How does a small helical protein hold on to a surface that mixes exposed hydrophobic side chains with hydrogen-bonding groups and charges of both signs? It has to cover the greasy parts without leaving the polar ones stranded. That was the problem posed by our target, a HicA family toxin-antitoxin protein from Streptococcaceae.

The target sequence: MGKEKELQKIKDNPKSVTPERLESLCKKYGFMWKQGTNHSITSHALLEESYPIPRHKPIKPVYVKKVIKMIEKVIELEEGLSDER

The starting binder, 92 residues long: SKKLTEAELVDLIYELTEKMAGYIDLFPEIDEIIDGDDDDDDDDDDDDDAAVLAAIAKYGPENADDIRAYRKIKKKQKKAWKQLKKVLAAKG

Structure prediction before any mutation:
């Protein structure tokens, strides 16, 4: 299953997202993922932003929606950089 | 010396993000209300801006100190990211 399809599934149903699914999707989009004690921290080189994500299930939708927004911002930034062959 | 290295800036960003995590657990929408834009550079007085006042209105005045602390941490994180971007650009 491609990362674009997985992103769409998570957007359609953010309430059923596990921390493991979110980490896997973020890494497919080039995010760094650092585990802490109570939270993981995700970031991307194209963003000026890092965000903490709870490690315990279930993940509240507000965290999932924020990560989706970060992924979509990376996609937009990468499209701006993809004029090369 | 006074300037932080790439590795030190990355460590600072993660440390600040872990501090933010406690506030986001208590106030889940605070990140959307307070985005950390620092158009007001050196304005470090005690005045609450519109974003802080909106967060206080949402979560209650008893949380004002925590909300102000979050804003300061978020502002430091954004500055650290800007410094890191400058360090990386100077290498290229």
């Amino acid at each position: 299953m491609g990362k674009e399809k997985e992103l769409q599934k998570i957007k359609d149903n953010p309430k059923s997202v596990t921390p493991e699914r979110l980490e896997s999707l973020c890494k497919k989009y080039g995010f760094m993922w650092k585990q802490g004690t109570n939270h993981s921290i995700t970031s991307h080189a194209l963003l000026e932003e890092s965000y903490p994500i709870p490690r315990h299930k279930p993940i509240k939708p507000v965290y999932v929606k924020k990560v989706i927004k970060m992924i979509e911002k990376v996609i937009e930034l990468e499209e701006g950089l993809s004029d090369e062959r | 010396s006074k300037k932080l290295t790439e590795a030190e800036l990355v460590d600072l960003i993660y440390e600040l993000t872990e501090k933010m995590a406690g506030y986001i657990d208590l106030f889940p929408e605070i990140d959307e209300i307070i985005d950390g834009d620092d158009d007001d550079d050196d304005d470090d007085d005690d005045d609450d801006d519109a974003a802080v006042l909106a967060a206080i209105a949402k979560y209650g005045p008893e949380n004002a100190d925590d909300i102000r602390a979050y804003r300061k941490i978020k502002k430091k994180q954004k500055k650290a990211w800007k410094q890191l971007k400058k360090v990386l650009a100077a290498k290229g």

Every structure and outcome here was a computed view of the interface, and none was measured at the bench. Each step was compared with the incumbent, the best design up to then.

We began with T17G+E18K+D25T+P28E. Binder T17 had packed against target I41, S50, Y51 and P52, and E18 against I41. Binder D25 had hydrogen-bonded to target H39 and Y63, while P28 grazed K60 and V62. The result was a large predicted loss, with no reliable pose. Stripping the side chain from position 17 may have hollowed out the interface, though the mutations could not be separated.

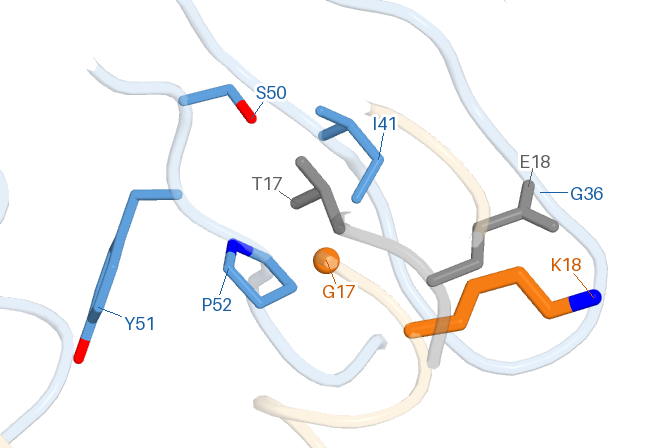
T17G and E18K near target I41, S50, Y51 and P52, with old side chains gray, new ones orange and target residues blue. Here and below, any dashes link polar atoms that lie close in one sampled model; the text counts only contacts that most of the models share.

T17W+I67L+Q77A+W81L changed the same threonine along with binder W81, which lay against target S43, E48 and E49 and hydrogen-bonded to S50. Binder Q77 only brushed target S50, and I67 had no lasting contact. Again the predicted loss was large and the placement uncertain. Tryptophan was perhaps too big for position 17, and leucine too small for 81.

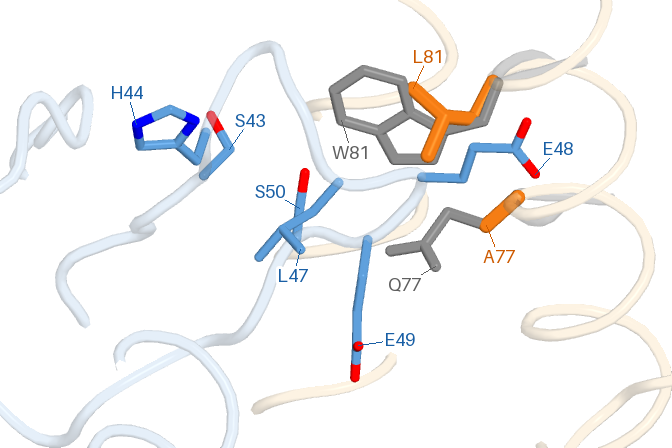
W81L and Q77A laid onto the earlier pose, beside target S43, E48, E49 and S50.

In I13T+Q77H, both original residues had only skimmed target S50. This brought a predicted loss. Binder H77 packed on target E49 and S50 and hydrogen-bonded to S50, but T13 made no steady contact. Binder K85 traded its salt bridge with target E48 for a backbone bond to L47, and T17 left target Y51. The new contacts apparently did not repay the old.

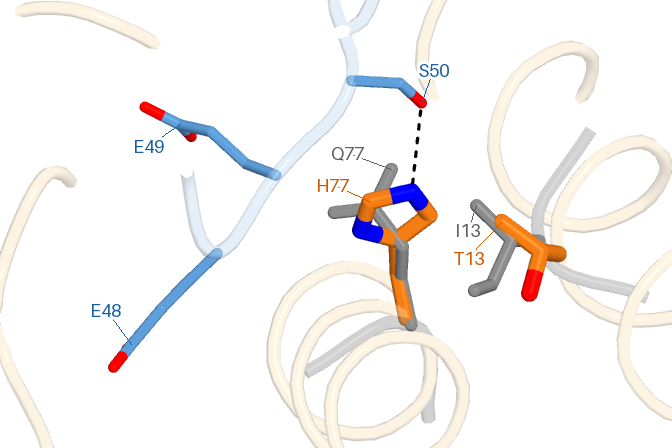
Q77H and I13T near target E48, E49 and S50.

E18D+P28L altered the glutamate resting on target I41 and the loop proline near target V62. A large predicted loss followed, and the binder found no dependable position. Aspartate favors helices less than glutamate does, and leucine may have crowded the loop.

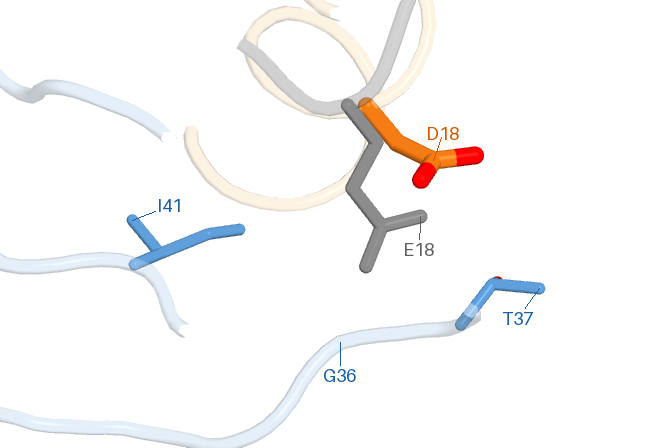
E18D beside target G36, T37 and I41.

D25S+Q77H replaced the partner of target H39 and Y63, and the glutamine near target S50. The predicted loss was large, with no convincing pose. Since H77 had been compatible with a pose earlier, suspicion fell on the serine, which lacks aspartate's charge and reach.

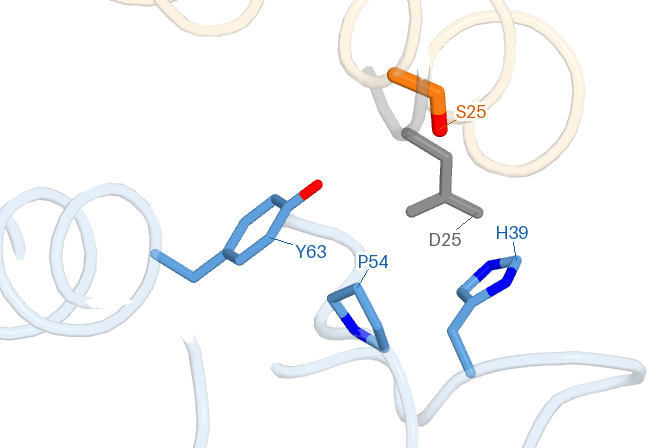
D25S near target H39, P54 and Y63.

Next came V10M+A21G+K82Y+K85R. Binder A21 had packed on target H39 and P52, K85 formed a salt bridge with target E48, K82 grazed E48, and V10 had no steady partner. This gave a predicted gain, and all four mutations entered the incumbent. The backbone of G21 now hydrogen-bonded to target H39, R85 kept the salt bridge, and M10 and Y82 made no lasting contact. Binder T17 gained a hydrogen bond to target S50, and E18 reached target T37 and N38. Removing a methyl group plausibly let the helix settle closer, although glycine was never tested alone.

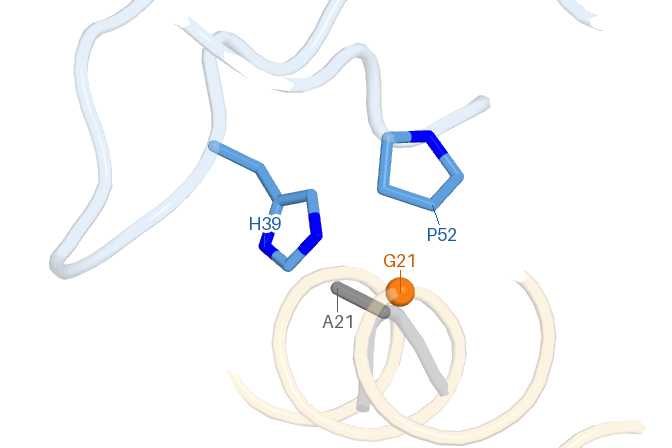
A21G beside target H39 and P52.

M10V+E18D+G21A+A50D reversed two of those changes. Binder G21 had its bond to target H39, and E18 was bonding along the target backbone from T37 to H39, while M10 and A50 had no steady partners. We saw a predicted loss. A21 packed on target H39 and P52 again, without the backbone bond, and D18 merely brushed I41. This fitted the idea that the helix needed a close approach.

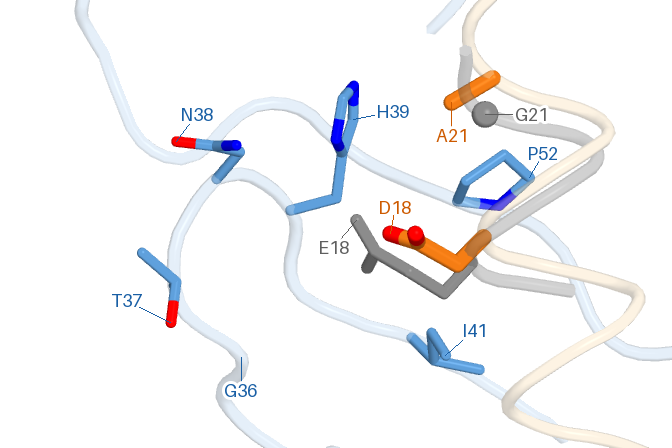
E18D and G21A near target T37, N38, H39, I41 and P52.

E18K+D35Q+W81Y+R85A changed that same glutamate, the noncontacting D35, and the tryptophan and arginine that both packed on target E48. The predicted loss was large, and the pose shifted. Binder K18 rested on target I41, Y81 packed along target L47 to S50, and neither Q35 nor A85 held a contact. Losing the E48 salt bridge while shrinking the neighboring ring probably loosened this end of the interface.

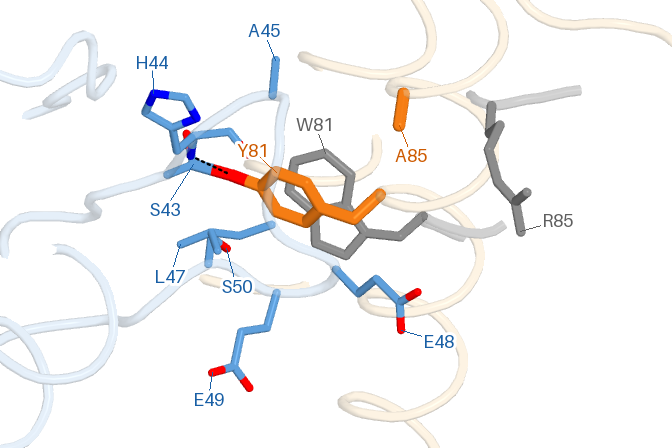
W81Y and R85A near target S43, L47, E48, E49 and S50.

With I13V+D25H, we changed a marginal neighbor of target S50 and the aspartate bonded to target H39 and Y63. The outcome was a predicted loss. V13 still grazed target S50, but H25 only skimmed K60 and Y63, and binder G21 lost its bond to target H39. The aspartate may have been helping to hold that histidine in place.

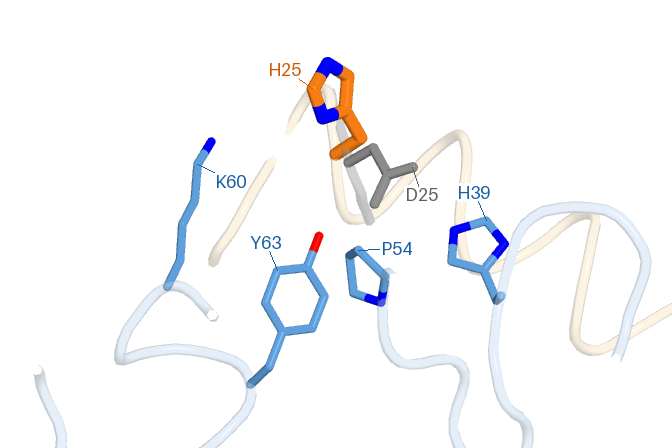
D25H near target H39, K60 and Y63.

T17Q+W81K replaced the threonine nestled among target I41, S50, Y51 and P52, and the tryptophan covering target S43, E48 and E49. It produced a large predicted loss. Q17 kept the threonine's contacts, but K81 made only a hydrogen bond to the backbone of target E48. Binder Q77 lost its bonds to target S50, and R85 stopped packing on E48. Even beside glutamates, a positive charge seemed a poor substitute for a broad ring.

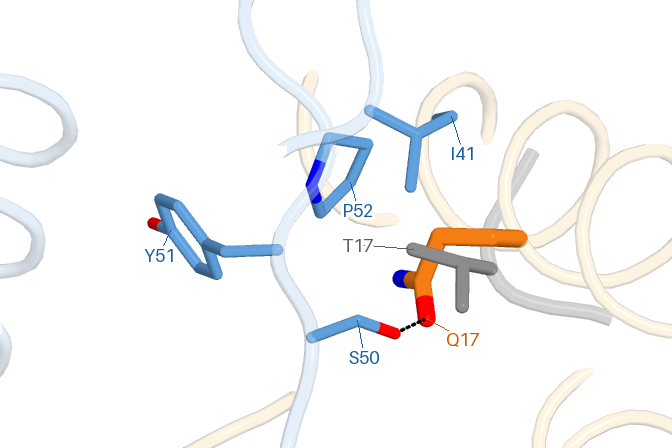
T17Q among target I41, S50, Y51 and P52.

In G22A+D38G+Q77E+Y82K, binder Q77 had been bonded to the side chain and backbone of target S50, G22 grazed target H39, and the other two had no steady contact. The prediction was essentially unchanged, and the incumbent stayed. E77 kept the bond to the serine side chain, while binder I24 slipped off target Y63. These mostly peripheral positions appeared tolerant.

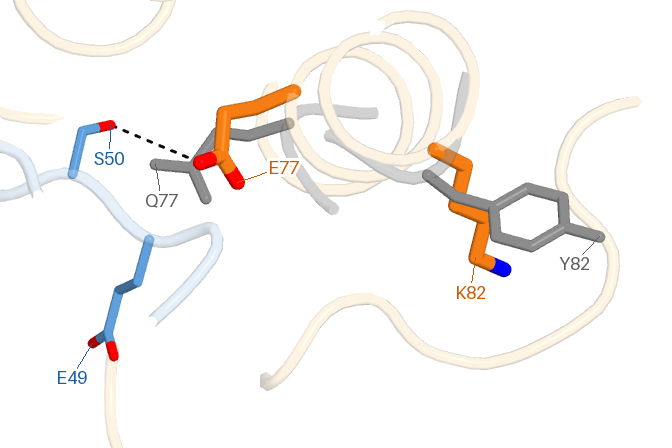
Q77E and Y82K near target E49 and S50.

Y14W+T17M+G21T+W81K changed binder Y14, which packed on target K34 and I41, plus the residues facing target P52, H39 and E48. A large predicted loss left no trustworthy pose. The first helix may have had no room for so much added bulk, and the ring at 81 was gone too.

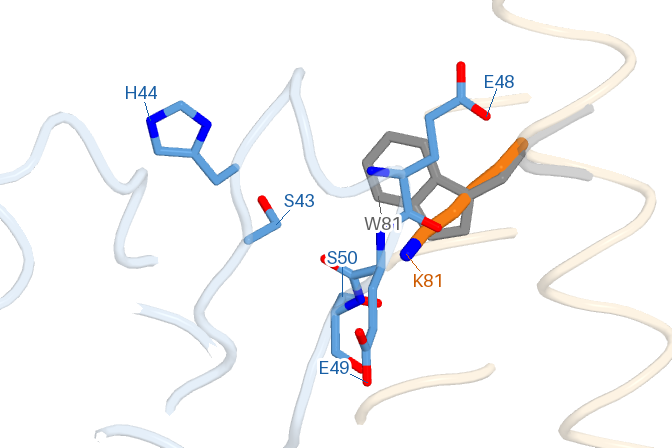
W81K laid onto the earlier pose, near target S43, E48, E49 and S50.

Y14F+D25T+P28L+R85E touched the binder's partners for target K34, H39, V62 and E48, respectively. Here too the predicted loss was large, and no pose was secure. Glutamate at 85 would be expected to repel target E48, but the other mutations could have contributed as much.

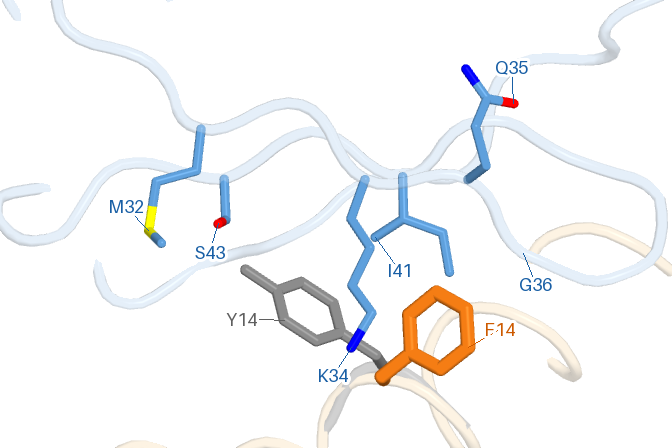
Y14F laid onto the earlier pose, near target M32, K34 and I41.

E18A+P28A removed the glutamate bonded along target T37 to H39 and the proline packed on target V62. The pair delivered a predicted gain and became part of the incumbent. A18 hardly touched target I41, while A28 packed on V62 and Y63. Binder M20 reached target P52, and I24 added packing on P54 and a backbone bond to Y63. Hydrogen bonds from binder T17 and Q77 to target S50, and from D25 to Y63, were lost. Closer packing apparently outweighed them, and E18's network proved dispensable in this setting.

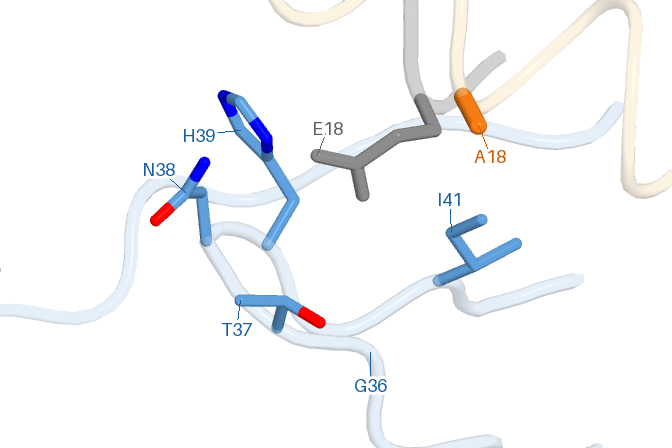
E18A near target T37, N38, H39 and I41.

I24K+D25E+A28V+Q77R then changed binder I24, lying across target Y51, P52, P54 and Y63, together with the partners of target H39, V62 and S50. The predicted loss was large, with no settled pose. Burying a lysine among those rings was one likely cost.

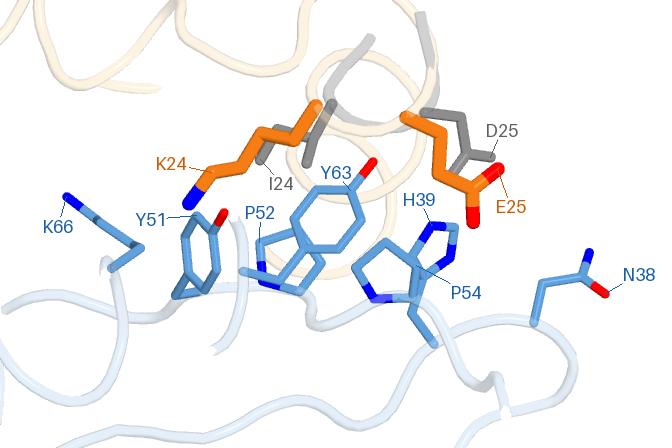
I24K and D25E laid onto the earlier pose, near target H39, Y51, P52, P54 and Y63.

In A18V+M20Q+E29K+E32W, binder A18 had grazed target I41, M20 packed on P52, E29 packed on V62, and E32 paired with K69. Another large predicted loss came without a reliable pose. Removing two acids near target lysines may have hurt, as may making position 20 polar.

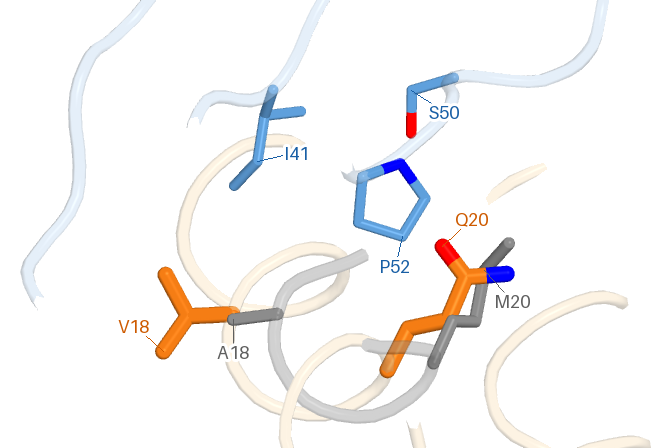
A18V and M20Q near target I41, S50 and P52.

I24L+D25N+E29R+D31R altered the binder's contacts with target P54, H39 and V62, along with D31, which formed a salt bridge with target K66 but sat near E49. This registered a large predicted loss, and the placement was again unresolved. Trading three acids for an amide and two arginines probably suited the target's lysine-bearing helix poorly.

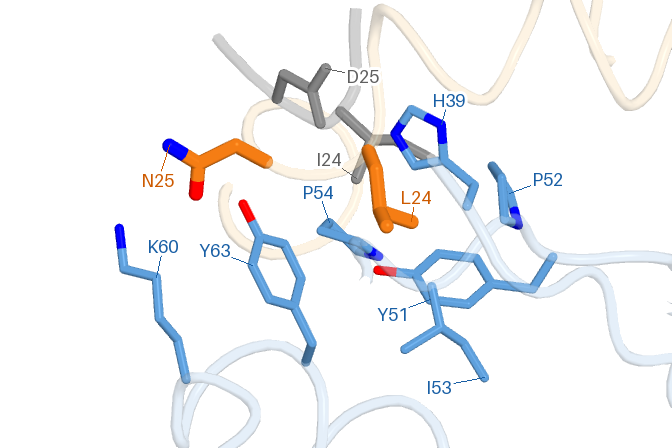
I24L and D25N laid onto the earlier pose, near target H39, Y51, P52, P54 and Y63.

The best design overall therefore carried V10M+E18A+A21G+P28A+K82Y+K85R. It was a large predicted gain over the start, with a confidently modelled interface.

Its sequence: SKKLTEAELMDLIYELTAKMGGYIDLFAEIDEIIDGDDDDDDDDDDDDDAAVLAAIAKYGPENADDIRAYRKIKKKQKKAWYQLRKVLAAKG

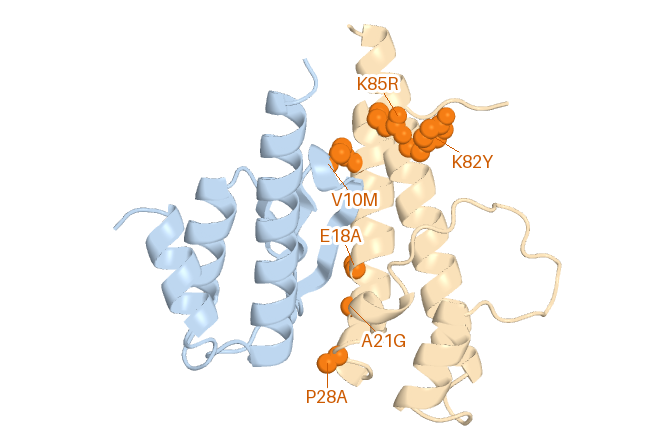
The final complex, with the target pale blue, the binder pale orange and side chains differing from the start as orange spheres.

So what did this target want? The predictions favored a close-fitting first helix, with binder Y14 on target K34 and I41, a compact T17, and hydrophobic M20 and I24 over the target's P52 patch. They favored small residues at binder positions 18, 21 and 28, with the backbone of G21 and the side chain of D25 meeting target H39. At the edges, they favored acidic D31 and E32 opposite target K66 and K69, and the broad W81 ring with a basic residue at 85 beside target E48.

They disfavored designs that replaced binder D25 or W81, added bulk at 21 or 28, or reversed those edge charges. Because the mutations always came in groups, these preferences remained inferences about combinations.